A minibinder against a Reinekea protoporphyrinogen IX dehydrogenase

The target was protoporphyrinogen IX dehydrogenase [quinone] from Reinekea, an enzyme of heme biosynthesis. Its site combined a hydrophobic helical face with neighbouring loops bearing aromatic and basic side chains. All structures and binding outcomes were computed, and none was measured.

Target sequence: MKSLIFYATTDGHTKKVAEAIARDWVGEVEVHPFEAFESFVGATDVDTVVIGASIRYGHFNRSVQQVISQYTDWLNDIQSAFFCVNLTARKPGKDDPANSPYVQKFLRATGWMPDQLAIFAGRLAYPQYRFVDKQMIRFIMKITGGCADGKSTIEYTNWGEVKRFSKTISGLNPSHYRPKSVMTQGADLQVS

Starting binder, 64 residues with three helices: MTYDEALDDVLDALNAYARGEPVTKEQVRAKYKVLKAAKEAEGRTDVDLQENDEPLDGFLDEIF

Here is the predicted structure of the unmutated complex.
């Protein structure tokens, strides 16, 4: 059985993170663009599904949210993980999923309950941006205390955390997987 | 309004503008003023907002 990593990327950095996760993965894994996700839904030879998506202007791509929403029954029945890439995660404490209303809102809207969740800092790459996007990103970086020079390329990603995420997910045993819903903690094991 | 809520309002406006919705410079400036006020009210030191709005107006002029 194999694991699958899907990425939805705007500037290629989420793909780079997905590839790094695959490089450190324990076991058989494939990396695919999210556009291929639907062709794998319902597959019986899949151990784990990882989905990674980037945020721009505080939002995930709407089509990614819609597709995930359609297939949450499958995603919630298998071992799964989600990672988000955004520039805000460069700031202390902003890489904690408990502190991200955007990630929580996104998952709530889809109904997906991944077993593992991470937020990684992305890459600021002004030379790659269209003119208007560049100015909007400069504005956002200015108001959030980042680099607003319109010229730099800065990679904020903590690759050690990416590796740790990969090892954590791929080290789980899918043959012992239980549904994400709250399990009865043995309270119903009475034998009287 | 909390700082995080005010920041979300600014980002939502920029997202709407990026999608082609009719968002004005004045609307974004108003949301930024709320954000600046929320930063001060919460005593946040983890965010460097400029005390004077002139440089930010320059950014907005380039967007709008």
């Amino acid at each position: 059985m194999k694991s699958l990593i899907f990425y939805a990327t705007t500037d290629g950095h989420t793909k780079k993170v997905a590839e790094a996760i695959a490089r450190d993965w324990v076991g058989e894994v494939e990396v695919h663009p999210f556009e291929a996700f639907e062709s794998f839904v319902g597959a019986t030879d899949v151990d784990t599904v990882v989905i990674g998506a980037s945020i721009r202007y505080g939002h995930f791509n709407r089509s990614v949210q819609q597709v995930i929403s359609q297939y949450t029954d499958w995603l919630n029945d298998i071992q799964s993980a989600f990672f988000c890439v955004n520039l805000t995660a460069r700031k202390p404490g902003k890489d904690d999923p408990a502190n991200s209303p955007y990630v929580q809102k996104f998952l709530r809207a889809t109904g997906w309950m991944p077993d593992q969740l991470a937020i990684f800092a992305g890459r600021l790459a002004y030379p790659q941006y269209r003119f208007v996007d560049k100015q909007m990103i400069r504005f956002i970086m200015k108001i959030t205390g980042g680099c607003a020079d319109g010229k730099s390329t800065i990679e904020y990603t903590n690759w050690g955390e990416v590796k740790r995420f990969s090892k954590t997910i791929s080290g789980l045993n899918p043959s012992h997987y239980r549904p994400k819903s709250v399990m009865t903690q043995g309270a119903d094991l009475q034998v009287s | 309004m909390t700082y995080d809520e005010a920041l979300d309002d600014v980002l939502d406006a920029l997202n709407a503008y990026a999608r082609g919705e009719p968002v004005t410079k004045e609307q974004v400036r108003a949301k930024y003023k709320v954000l600046k006020a929320a930063k001060e009210a919460e005593g946040r030191t983890d965010v460097d907002l400029q005390e004077n709005d002139e440089p930010l107006d320059g950014f907005l002029d380039e967007i709008f």

In the starting model, binder Leu7, Val10, Leu11 and Leu14 of helix 1 covered a patch formed by target Met136, Phe139, Ile140, Ile143 and Thr144. Helices 2 and 3 closed around the same patch, while polar residues of helix 1 met target Tyr57, His59, Lys94 and Tyr102. Each round altered the current lead, initially this design, and was judged against it.

In round 1, predicted engagement of the target by the Asn15Ser variant waned. Binder Asn15, in helix 1, had rested against target Tyr57 and His59, and with serine the binder could not be placed reliably. The shorter side chain may have failed to reach those rings. Asparagine stayed.

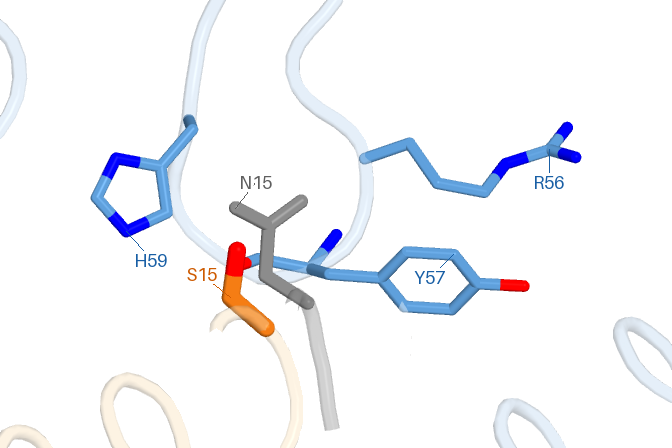
Asn15Ser, with the old side chain in gray, the new one in orange and target Arg56, Tyr57 and His59 in blue. Throughout, dashed lines are the polar contacts of just the one model drawn; the discussion ignores those that don't recur across predictions.

Round 2 modelled Ile63Thr, which appeared to impair binding. Binder Ile63, in helix 3, had packed against target Gln135 and Met136. Threonine kept the branching but was smaller and more polar, probably a poorer partner for methionine. Its complex was uncertain, and the mutation was dropped.

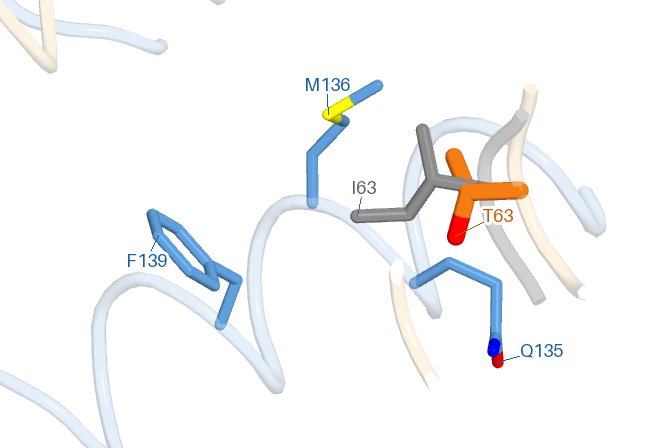
Ile63Thr beside target Gln135, Met136 and Phe139.

With Ala18Glu, Leu49Phe and Gln50Ser in round 3, the binder was expected to bind less strongly. Binder Ala18 in helix 1 had touched target Tyr57, while loop residues Leu49 and Gln50 had met target Ile143 and Lys142, respectively. No dependable arrangement emerged. Added charge, added bulk or a lost contact could each have been responsible, and all three mutations were discarded.

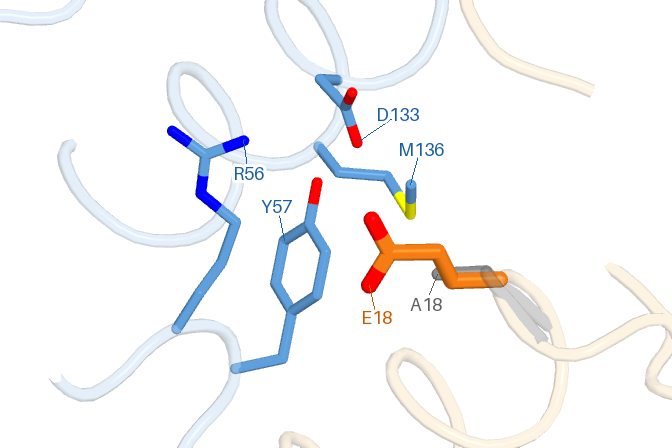
Ala18Glu, with the variant laid onto the earlier pose, near target Arg56, Tyr57, Asp133 and Met136.

Round 4 made two changes, Ala41Arg and Glu62Asp, and the predicted outcome was an improvement. Binder position 41, in helix 2, had no stable target contact before or after. In helix 3, the shorter Asp62 still lay against target Gln135 but lost the salt bridge that glutamate had made to target Arg138. These contacts did not explain the gain, and neither mutation could be credited alone. Both entered the current lead.

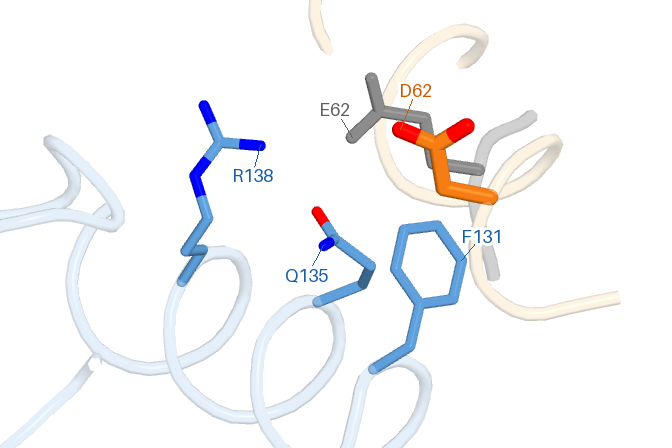
Glu62Asp beside target Phe131, Gln135 and Arg138.

Asn15Leu, in round 5, was predicted to impair binding severely. The fit of binder Asn15 against target Tyr57 and His59 gave way to an ill-defined complex. Leucine is close to asparagine in size but nonpolar, so this result and the serine one together suggested that both the reach and the polarity of the amide mattered. The lead was unchanged.

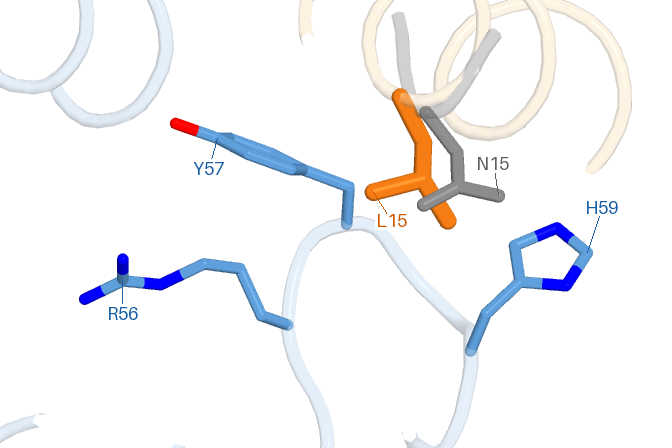
Asn15Leu, with the variant laid onto the earlier pose, near target Arg56, Tyr57 and His59.

In round 6, computed engagement by the Asp8Leu variant fell sharply. Binder Asp8, in helix 1, had both touched target Tyr102 and hydrogen-bonded to it. A leucine side chain could not make that bond, which may be why the variant found no convincing placement. Aspartate was retained.

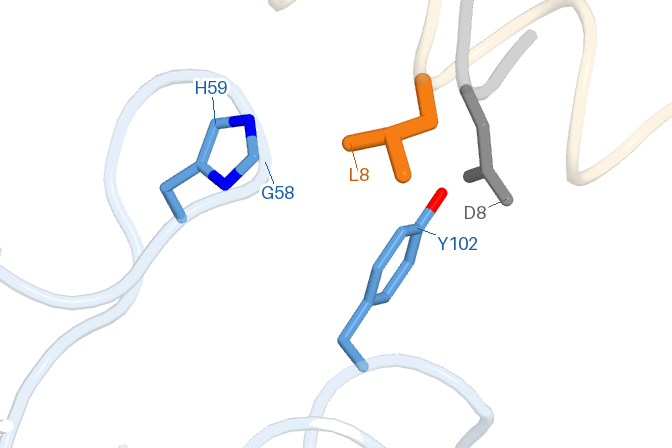
Asp8Leu beside target Gly58, His59 and Tyr102.

Round 7 modelled Asn15Phe, Arg19Phe and Phe59Trp, which together appeared to weaken binding greatly. In helix 1, binder Asn15 had met target Tyr57 and His59, and binder Arg19 had lain against target Arg62. In helix 3, Phe59 had contacted target Arg138, Phe139 and Lys142. The new contacts could not be assigned with confidence. Earlier rounds made the loss of Asn15 a plausible cause, though it was not isolated here, and the set was rejected.

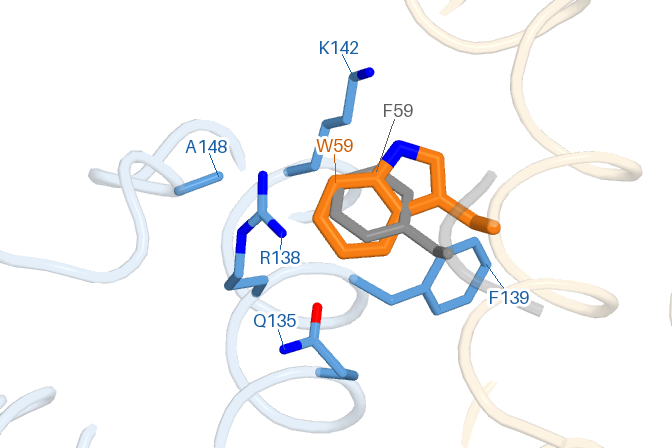
Phe59Trp in round 7, beside target Gln135, Arg138, Phe139, Lys142 and Ala148.

With Asp9Glu, Lys39Ala and Phe59Trp in round 8, the binder was expected to bind more strongly. Binder positions 9 and 39, in helices 1 and 2, made no lasting target contact in either form. Trp59 kept the partners of phenylalanine, offering a broader ring to target Phe139 and the long side chains of Arg138 and Lys142. Elsewhere, binder Asp12 switched its hydrogen bond from target His59 to Tyr102, which binder Asp8 released, while binder Val10 and Arg19 gained contact with target Ile143 and His59, respectively. The larger ring may have helped, but the gain belonged to the trio, which was carried forward.

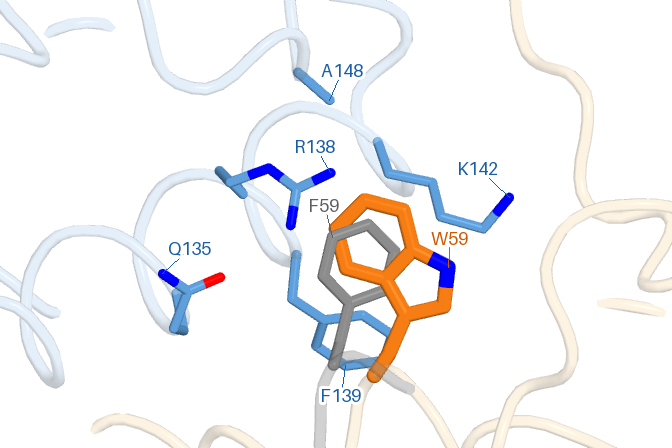
Phe59Trp in round 8, beside target Gln135, Arg138, Phe139, Lys142 and Ala148.

Round 9 made one change, Glu54Asp, and the predicted outcome was a steep decline. Neither acid at this binder loop position held a steady target contact. Along helix 1, Asp8 recovered target Tyr102 and Leu11 gained target Tyr57, but the new contacts of binder Val10, Asp12 and Arg19 disappeared. The shorter side chain may have altered the loop and the seating of the binder, although the contacts did not account for so large a loss. Glutamate stayed.

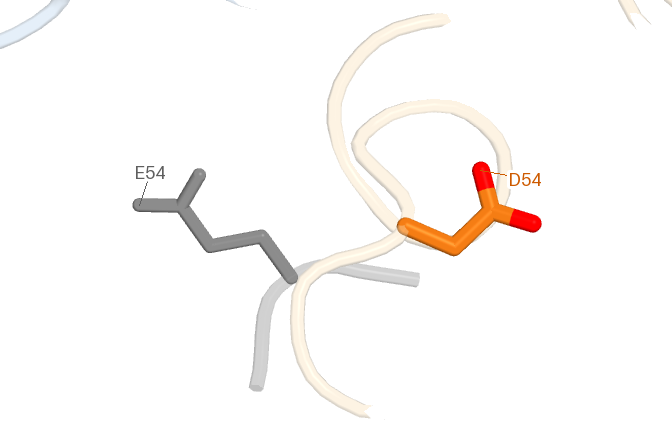
Glu54Asp, with the old binder laid onto the new pose and no target residue close enough to draw.

Lys33Tyr, in round 10, was predicted to improve binding. Neither side chain at this helix 2 position engaged the target consistently, so any effect was probably indirect. Binder Asp4 gained a salt bridge to target Lys94, and Asp8 regained its packing and hydrogen bond with target Tyr102. Binder Tyr17 and Arg19 lost touch with target Met136 and His59, respectively. The variant became the current lead.

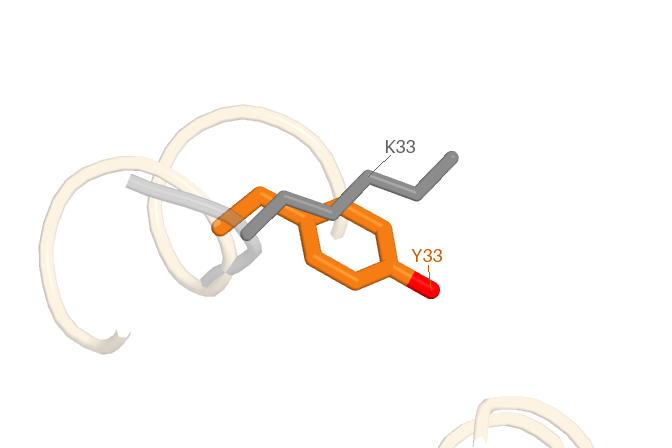
Lys33Tyr, with no target residue close enough to draw.

In round 11, modelled engagement by the Leu11Phe variant weakened. Binder Leu11, in helix 1, had packed against target Ile140, and phenylalanine kept that contact while also reaching target Tyr57. An added contact thus did not ensure a better fit, perhaps because the rigid ring was too bulky for the space. Leucine was kept.

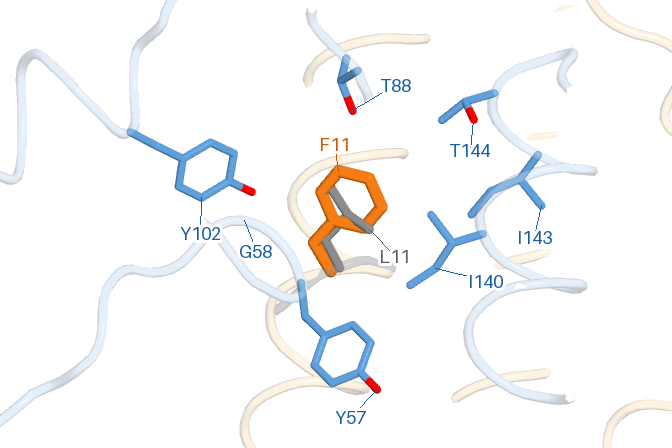
Leu11Phe among target residues including Tyr57, Tyr102, Ile140 and Ile143.

Round 12 modelled Arg44Lys, which appeared to impair binding greatly. Binder Arg44, in a loop, had sat near the like charge of target Lys91. Lysine had no regular target partner, and binder Val10 lost its contact with target Ile143. Easing a repulsion would ordinarily help, so the contacts explained this poorly; arginine may have supported the shape of the loop. It remained in the lead.

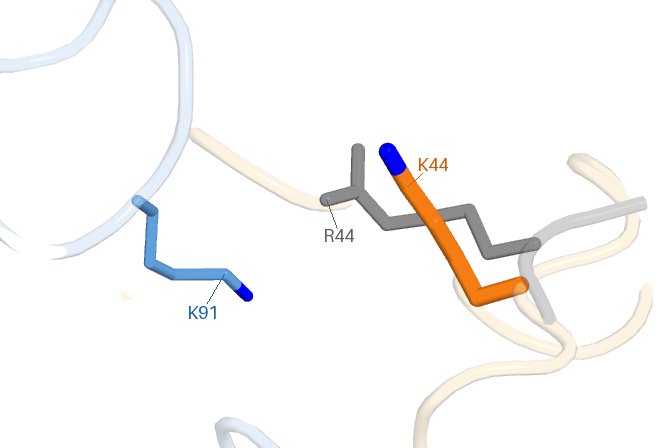
Arg44Lys beside target Lys91.

With Leu14Met, Tyr32Ile and Leu60Asn in round 13, the binder was expected to bind far less strongly. The original residues, one from each binder helix, had converged on target Phe139. Leu14 had also covered target Met136 and Ile140, and Tyr32 had met target Ile143. The variant had no trustworthy bound position, probably because this hydrophobic cluster was disturbed, though no single mutation could be blamed. None was kept.

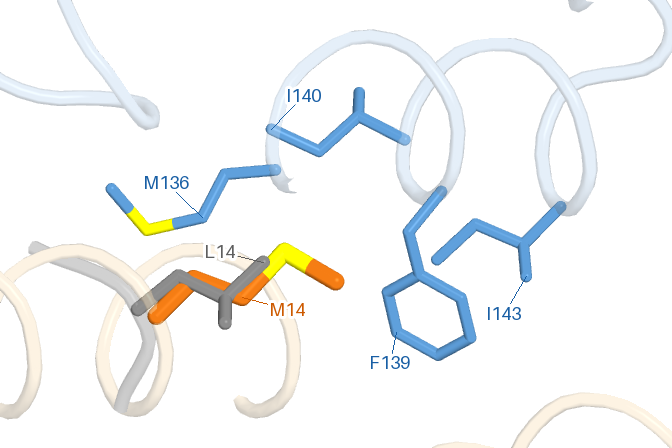
Leu14Met, with the variant laid onto the earlier pose, near target Met136, Phe139, Ile140 and Ile143.

Round 14 introduced Arg19Gln, and the computed outcome was an improvement. Binder Arg19, in helix 1, had pressed against target Arg62, bringing positive charges together. Neutral glutamine made no persistent contact, and binder Glu54 gained a salt bridge to target Lys142. Relief of repulsion was a likely explanation, and the mutation joined the current lead.

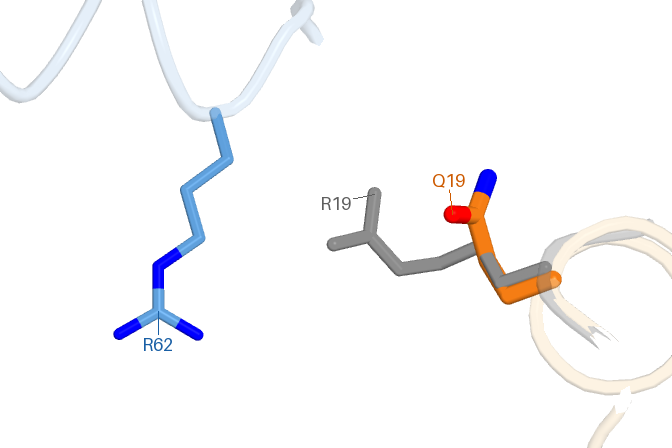
Arg19Gln beside target Arg62.

Ile63Ser, in round 15, was predicted to impair binding severely. Binder Ile63, in helix 3, had by now lain against target Gln135, Met136 and Phe139, whereas serine left the placement of the binder in doubt. As with threonine, a small hydroxyl-bearing side chain seemed unable to replace that nonpolar surface. Isoleucine stayed.

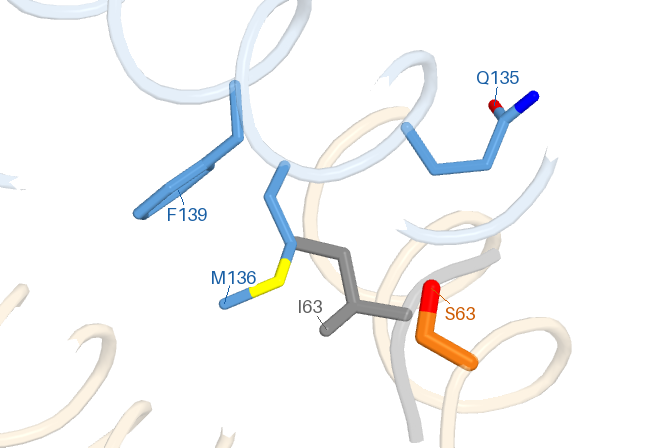
Ile63Ser beside target Gln135, Met136 and Phe139.

The best design was the lead from round 14, carrying Asp9Glu, Arg19Gln, Lys33Tyr, Lys39Ala, Ala41Arg, Phe59Trp and Glu62Asp. Its interface was modelled with confidence, and its predicted binding was far better than that of the start.

Final sequence: MTYDEALDEVLDALNAYAQGEPVTKEQVRAKYYVLKAAAEREGRTDVDLQENDEPLDGWLDDIF

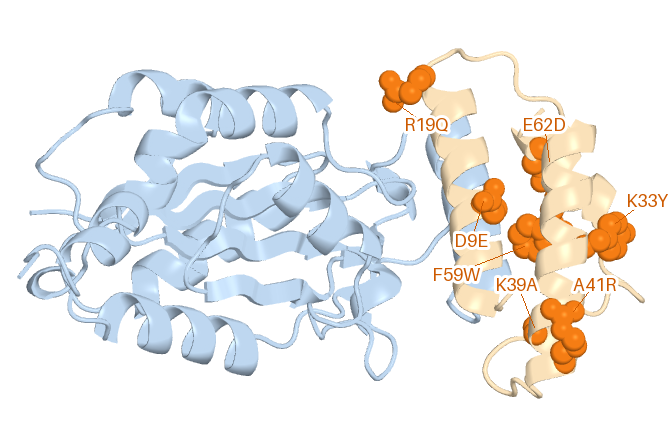
The whole final complex, with the target in pale blue, the binder in pale orange and the side chains that differ from the start as orange spheres.

The predictions favored a hydrophobic cover over target Met136, Phe139, Ile140 and Ile143, supplied chiefly by binder Leu7, Leu11, Leu14, Tyr32, Trp59, Leu60 and Ile63. Leucine suited position 11, isoleucine suited 63, and a large aromatic ring fitted at 59. At the rim they favored polar side chains, with binder Asn15 against target Tyr57 and His59 and binder Asp8 hydrogen-bonded to target Tyr102. Acids complemented the basic border: in the final model, binder Asp4, Asp46, Glu54 and Asp62 paired with target Lys94, Lys91, Lys142 and Arg138, respectively, the last bridge having returned since round 4.

The predictions disfavored a positive charge at binder position 19, where glutamine served better, as well as phenylalanine at 11, small polar residues at 63 and leucine at 8 or 15. They also favored leaving binder Arg44 and Glu54 alone, since even charge-preserving mutations at these loop positions were very costly.